# Side-chain changes in a minibinder against a Hymenobacter lipocalin-like domain-containing protein

The target was a lipocalin-like domain-containing protein from Hymenobacter.

Target sequence: MFPHRLPATCLAAVLLLSTLGCSKKADSPPPAMAALEGSWNPTQSVATTYNNAGVQIDQQTYNNPPGNTNYTTFTSTTMQLFTSGGVGVTGPQPYTRLGNTLTFEPSNPLPPYTIRQLTATELTLFQVVPGSFQNGHTDYETHYTRR

Starting minibinder: MDEVVYIVKVKRKSDGKEVEVKVYKSEVEQTSNLAEFIADKIIKKSPDFEENKKSIYLPAIEQLFMGGSPEEELDDDFTMRIYIQQ

In silico complex, binder last:
């Protein structure tokens, strides 16, 4: 005997409660808040330069003062760099994330980023930039705080 | 008064020729793509550079702004420095 049915209104109410539960404060999309998406202020950059033989020949550390700096904004699909005043340095640059690697479209030959740290408030990006002359390449490690 | 926000210097290593462009606050406020604006300004001021292409300048300008550093070297033939005026 099938005396009671799973009433559509019960399933709809459960689905509605699920969506409402998902939109409650505890169910808001905290991965977007704790994830890569958002705006990030640089705090420190370390550039390490290697010659064509792979030998380190230089290292420079730049410490950004706290406050209103240039910043980088990630959406789920784009990266964009802004001046401290909110003027676009670039247009939106599409990227793909696979694990901790961010890669860009072939039409934008930006070398990939590696995420070395990502918390709710801190981001560290690493990039190997091929050398433009006899130095071989430069490794950039940039530290950010969430804006 | 329109103040200088950036000074960009591009030097060709092969002959030592150097171009300096100044970027003013009003120009920054009027663009939606500052790196392209700077690259175009360099090209306009350096018509005798054979390698005077956006494909050389854009990545360097973007890198300088990404790292928070005002200084960057470009490639085998060109160096670029960007100074932020205080």
């Amino acid at each position: 005997m099938f005396p009671h049915r799973l009433p559509a209104t019960c399933l709809a109410a459960v689905l509605l409660l699920s969506t409402l539960g998902c939109s409650k404060k505890a169910d808001s999309p905290p991965p977007a808040m704790a994830a890569l998406e958002g705006s990030w202020n640089p705090t420190q950059s370390v550039a390490t330069t290697y010659n064509n033989a792979g030998v380190q020949i230089d290292q420079q550390t730049y410490n950004n003062p706290p406050g209103n700096t240039n910043y980088t904004t990630f959406t789920s699909t784009t990266m964009q760099l802004f001046t401290s005043g909110g003027v676009g340095v670039t247009g939106p640059q599409p990227y793909t994330r696979l694990g901790n690697t961010l890669t860009f479209e072939p039409s934008n030959p930006l070398p990939p980023y590696t995420i070395r740290q990502l918390t709710a408030t801190e981001l560290t990006l690493f990039q190997v930039v091929p050398g433009s002359f006899q130095n071989g390449h430069t490794d950039y490690e940039t530290h950010y705080t969430r804006r | 008064m329109d103040e200088v926000v950036y000074i960009v210097k591009v030097k060709r290593k092969s002959d030592g020729k150097e171009v300096e462009v100044k970027v003013y606050k009003s120009e920054v406020e009027q663009t939606s793509n500052l790196a392209e604006f700077i690259a175009d300004k360099i090209i306009k001021k350096s018509p005798d550079f054979e390698e005077n292409k956006k494909s050389i300048y854009l990545p360097a300008i973007e890198q300088l702004f990404m790292g928070g550093s005002p200084e960057e070297e470009l490639d085998d033939d060109f160096t670029m420095r960007i100074y932020i005026q205080q």

All structures and effects on binding described here were predicted by a model, and none was measured.

## The contact with the target's 87–91 loop

The first step combined N33T, A35Y and D76S, and predicted binding was greatly reduced. Binder N33 had rested on target T90, A35 on V89 with a hydrogen bond between their backbones, and D76 on S132. The variant could not be placed reliably. Tyrosine may have been too bulky so near the target's backbone, although no change was tested alone.

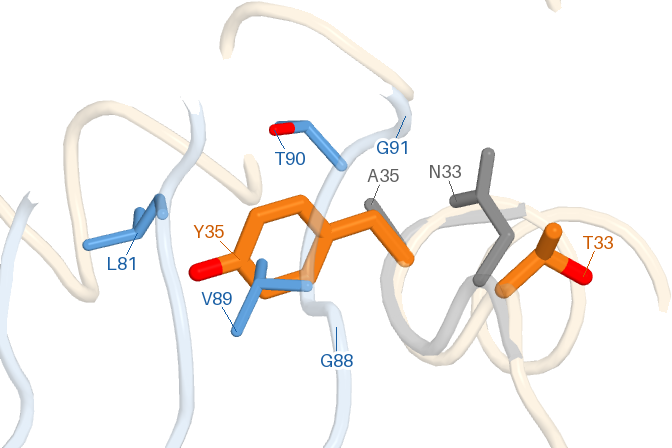
N33T and A35Y overlaid on the earlier pose near target V89 and T90, with old side chains gray, new ones orange and target residues blue. In every panel, a dashed line is a polar contact in that particular model; the text goes by what most predictions agree on, which may be fewer bonds.

L34E, F65I and E72K were also predicted to diminish binding severely, leaving no dependable pose. Binder L34 had made backbone hydrogen bonds with target G88 and V89, F65 had lain against V89, and E72 had hydrogen-bonded to Y140. A charge at 34 would plausibly be costly beside this nonpolar stretch.

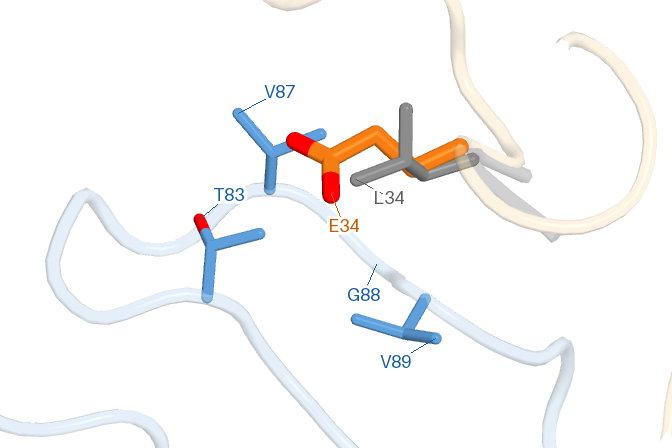
L34E overlaid on the earlier pose beside target V87, G88 and V89.

With K13R and E62D, the binder was far less likely to bind, by the model. Its K13 had no lasting contact, whereas E62 in helix 3 leaned on target T90. The shorter aspartate may have weakened that contact, but this hardly explained why the whole pose became uncertain.

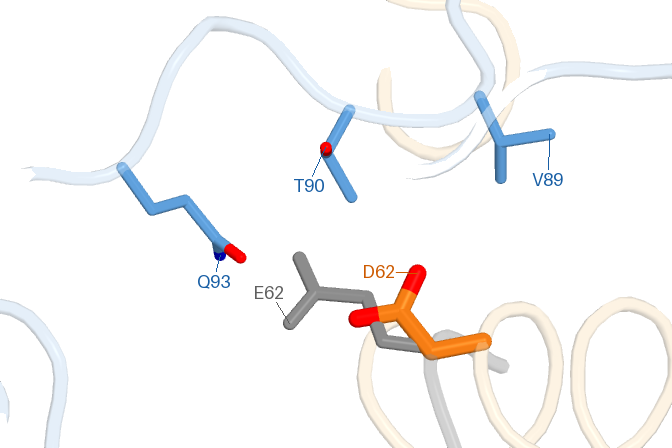
E62D with target V89, T90 and Q93.

## Helix 3 and its neighbors

L34K, F65Y and L74I sharply reduced predicted binding, and the model found no convincing complex. Binder L74 had only grazed target S132. The other changes put a charge and a hydroxyl group at positions that had met target V89, making them the likelier causes.

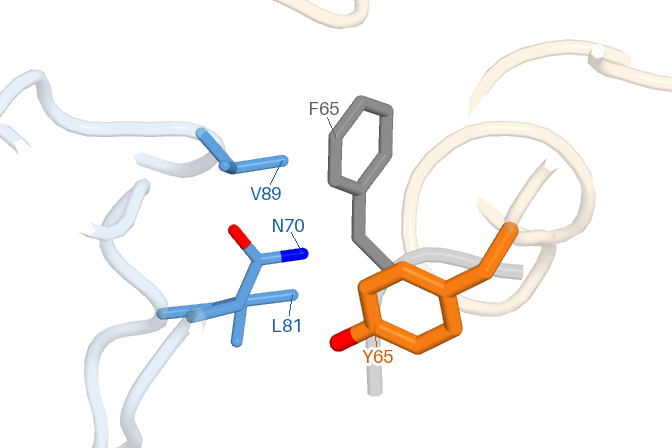
F65Y overlaid on the earlier pose near target N70, L81 and V89.

F65Y returned alongside S32A and E73K, and predicted binding was essentially unchanged. The pose shifted: binder Y65 left target V89 for P42, N70, Y71 and L81, and hydrogen-bonded to T72 and, through its backbone, N70. Binder position 32 remained peripheral and 73 made no stable contact. Gains elsewhere may have offset the loss of binder E62's contact with target T90 and E72's bond to Y140. Tyrosine could thus be accommodated, which directed suspicion for the previous result toward L34K. The starting design remained the running best.

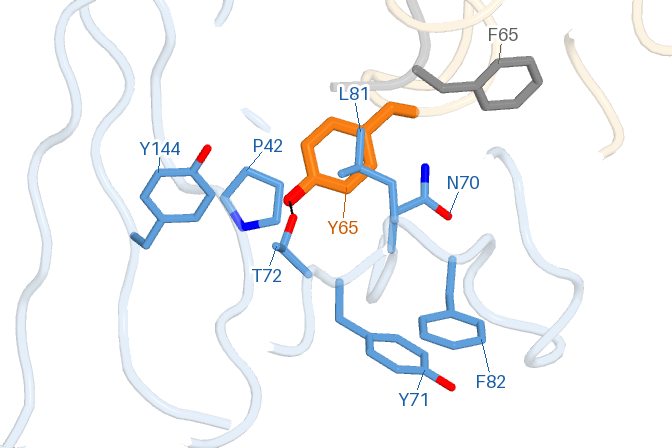
F65Y among target P42, N70, Y71, T72 and L81.

The next step, L34V, F65W and D76L, was predicted to diminish binding greatly. No trustworthy pose remained to show what became of the contacts with target G88, V89 and S132. Valine favors helices less than leucine does, and tryptophan needs more room than phenylalanine, so either could have contributed.

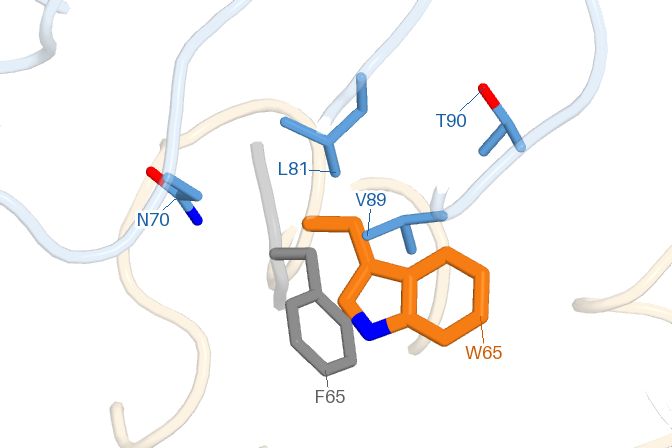
F65W near target N70, L81 and V89.

Predicted binding was reduced by F65M, S69G and D76S. Binder M65 still lay on target V89, and its backbone bonded to N70, but G69 and S76 only brushed Y62 and S132, where the original residues had packed. Thinner contact or the loss of the aromatic ring may have been responsible.

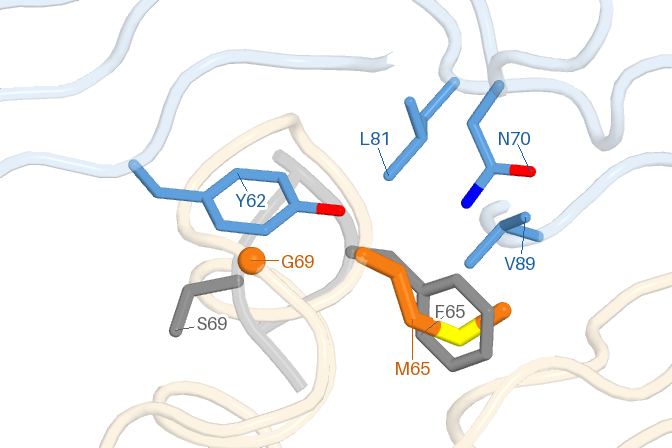
F65M and S69G with target Y62, N70, L81 and V89.

Y6I, M66F and E73S made binding much less likely, by the model, and left the pose unresolved. Binder Y6 had scarcely reached target T83 and E73 had no regular partner, but M66 had sat against L81. A rigid ring may have fitted poorly where a flexible chain had been.

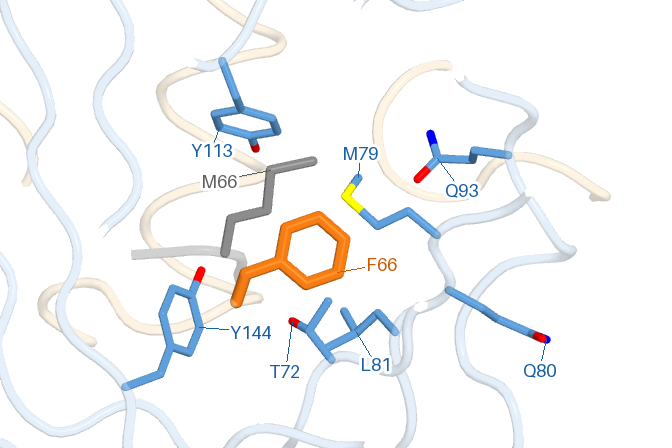
M66F near target L81, Q93, Y113 and Y144.

P59L and M66Q improved predicted binding. Binder P59 had made no persistent contact, whereas L59 reached target P109. Binder Q66 kept methionine's contact with L81, and D76 gained a hydrogen bond to the backbone of Q134. Leucine added nonpolar surface and may have steadied helix 3, while glutamine offered a polar tip on a similarly sized chain. Their contributions could not be separated, and both were carried forward in the new running best.

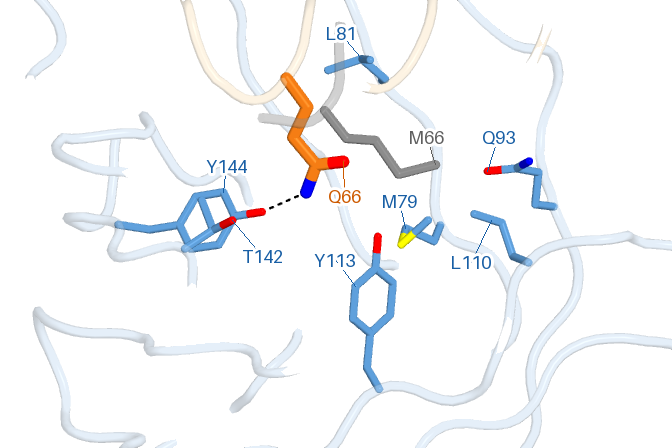
M66Q near target L81, Q93, Y113 and Y144.

## Strand 3 and the flanks of the interface

E72K, L74Y and D76N left predicted binding about the same and were not kept. Binder K72 still hydrogen-bonded to target Y140, suggesting that a negative charge was unnecessary. Binder position 74 lost its faint contact with F133, and 76 switched its hydrogen bond from Q134 to N135. Elsewhere, binder Q66 gained a bond to target Y113, while S69 loosened from Y62.

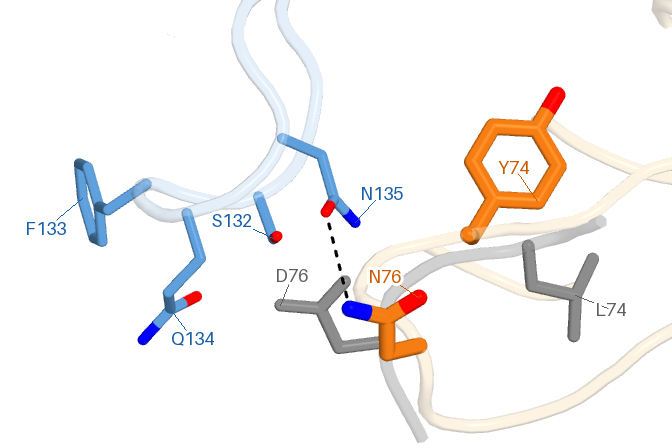
D76N and L74Y beside target S132, F133, Q134 and N135.

Y6F, L59I and E71V were predicted to diminish binding. Binder I59 still met target P109, and neither F6 nor V71 had a steady partner. Binder Q63 gained a bond to target Q127, while S69 no longer packed against Y62. These small differences did not clearly explain the decline.

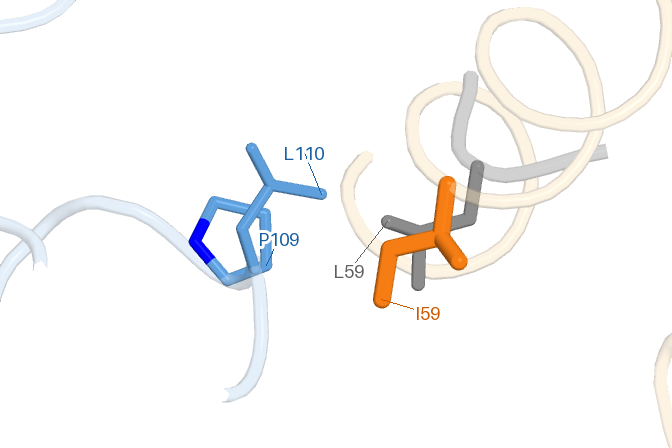
L59I beside target P109 and L110.

## The surface around target T90 and L110

Predicted binding was effectively unchanged by N33A, A35S and E62R, and the running best stood. Binder S35 preserved alanine's contacts with target V89 and added a hydrogen bond to its backbone, so a small polar residue appeared to fit. Binder A33 and R62 touched T90 only lightly, with arginine also skimming L110.

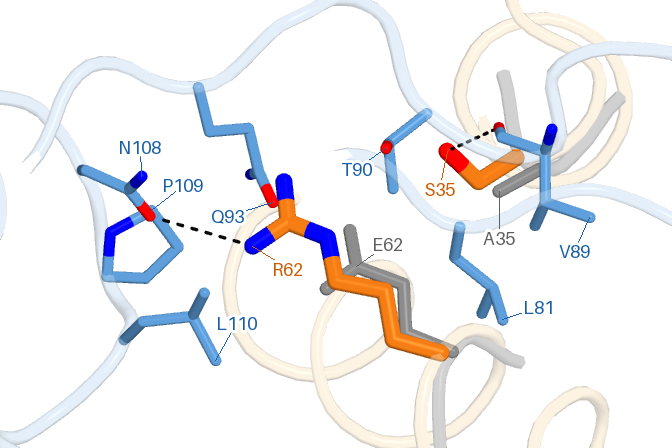
E62R and A35S near target V89, T90 and L110.

With E62D, Q63M and L74V, the design was less likely to bind, by the model. Binder D62 lost firm contact with target T90, M63 stayed against Y140 as glutamine had, and V74 no longer brushed F133. Aspartate at 62 had now accompanied a decline twice, consistent with insufficient reach, though it was never isolated.

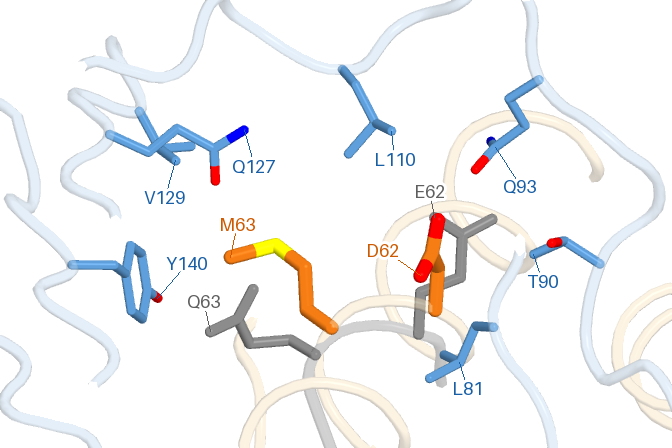
E62D and Q63M near target T90, Q127 and Y140.

V28L, L59M and E62R were predicted to boost binding and became part of the running best. Binder L28 retained the contact with target V87, M59 moved from P109 to L110, and R62 lay across T90 and L110. Since E62R had brought no net gain in different company, the benefit may have depended on its neighbors, with methionine and arginine's long stem jointly covering L110.

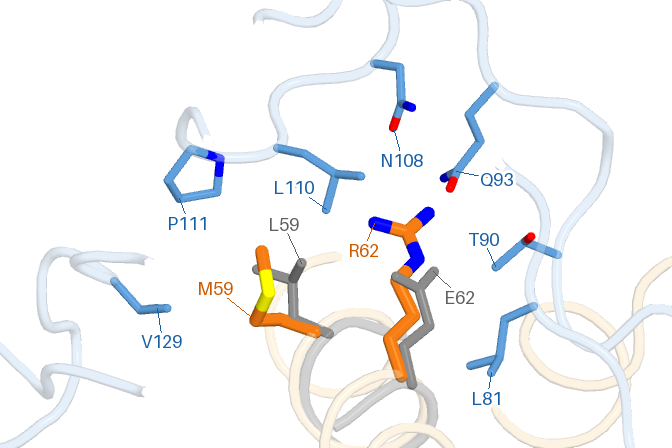
E62R and L59M near target T90, L110 and P111.

## The target's V87–V89 stretch and adjoining surface

L28D and F65H greatly reduced predicted binding. Binder D28 kept only marginal contact with target V87. As the pose shifted, H65 left V89 for P42, L81 and Y144, hydrogen-bonding to the last. Binder Y57 and L58 gained contacts around target P109, but R62 lost its packing on L110 and Q63 on Y140. The new contacts apparently could not compensate for those surrendered.

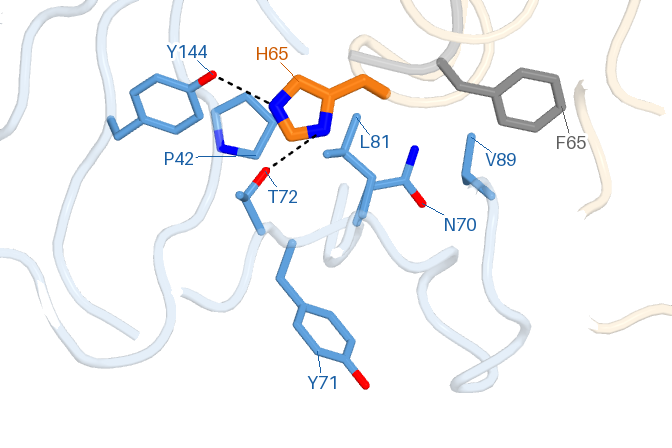
F65H among target P42, L81, V89 and Y144.

L34N, R62M and E72N also made binding far less likely, by the model, with no credible pose. The original binder residues had engaged target G88 and V89, T90 and L110, and Y140, respectively. Every replacement of L34 so far had accompanied such a collapse, making asparagine a reasonable suspect.

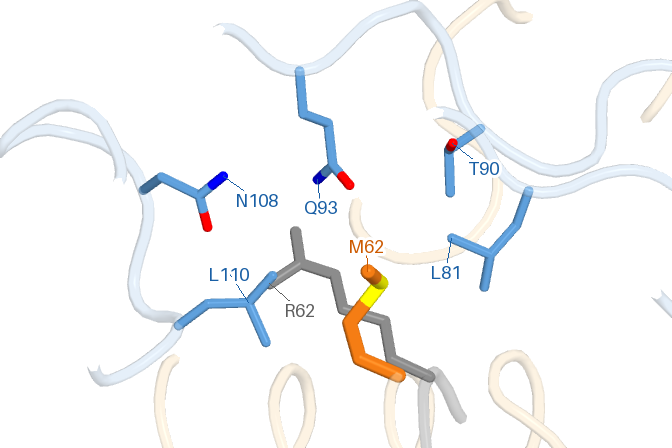
R62M near target L81, T90 and L110.

L34I and D75I reduced predicted binding, although the pose survived. Binder I34 kept the backbone bonds and packed along target V87 to V89, while I75 lost aspartate's light contact with S132 and F133. Binder L28 no longer packed on V87, nor R62 on L110. Even leucine's isomer may therefore have disturbed the neighboring fit.

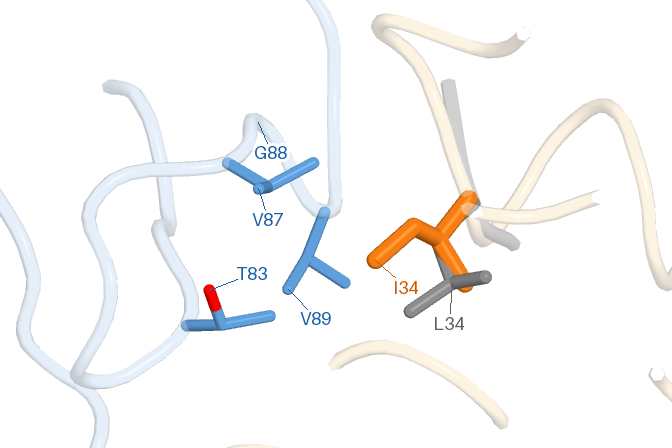
L34I with target T83, V87, G88 and V89.

R62I, S69G and P70K improved predicted binding and were kept. Binder I62 held target T90 but gave up L110, while G69 and K70 only brushed target Y62. Binder M59 gained contact with target P109, Q66 packed against Y113, and the G67 backbone bonded to S45. A more flexible loop may have let the end of helix 3 settle closer, though S69G had earlier accompanied a decline and no change could be credited alone.

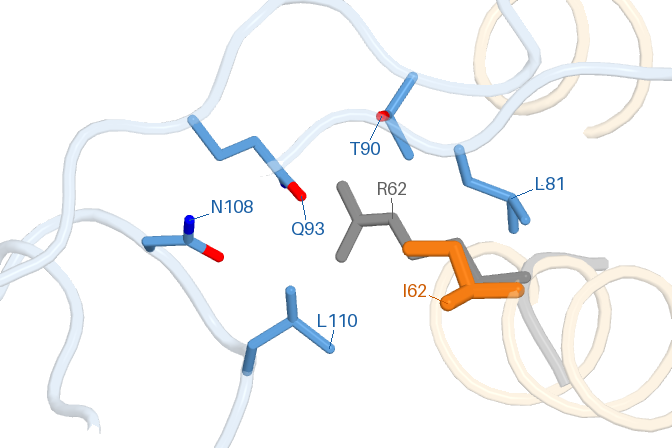
R62I near target L81, T90 and L110.

## What the predictions favor

That step gave the overall best design, carrying V28L, P59M, E62I, M66Q, S69G and P70K. It had a confidently modelled interface and much better predicted binding than the start.

Final sequence: MDEVVYIVKVKRKSDGKEVEVKVYKSELEQTSNLAEFIADKIIKKSPDFEENKKSIYLMAIIQLFQGGGKEEELDDDFTMRIYIQQ

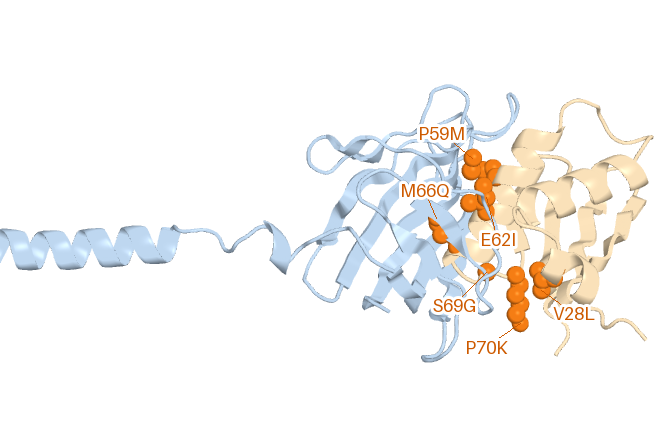
The final complex, with the target pale blue, the binder pale orange and side chains that differ from the start as orange spheres.

The predictions favored a binder that paired the backbone of positions 34 and 35 with target G88 and V89, using leucine at 34 and a small residue at 35. Nonpolar side chains suited the surrounding surface: leucine at binder 28 for target V87, phenylalanine at 65 for L81 and V89, methionine at 59 for P109 to P111, and isoleucine or arginine at 62 for T90. Polar groups suited the target's tyrosines and their neighbors, with binder Q66 bonding to Y113, Q63 to Q127, and glutamate or lysine at 72 to Y140.

Because changes always came in groups, the cautions remain inferences. The predictions argued against replacing binder L34, placing aspartate at 28 or 62, putting an aromatic ring at 35 or 66, or exchanging F65, for which only tyrosine appeared in a variant without a net loss.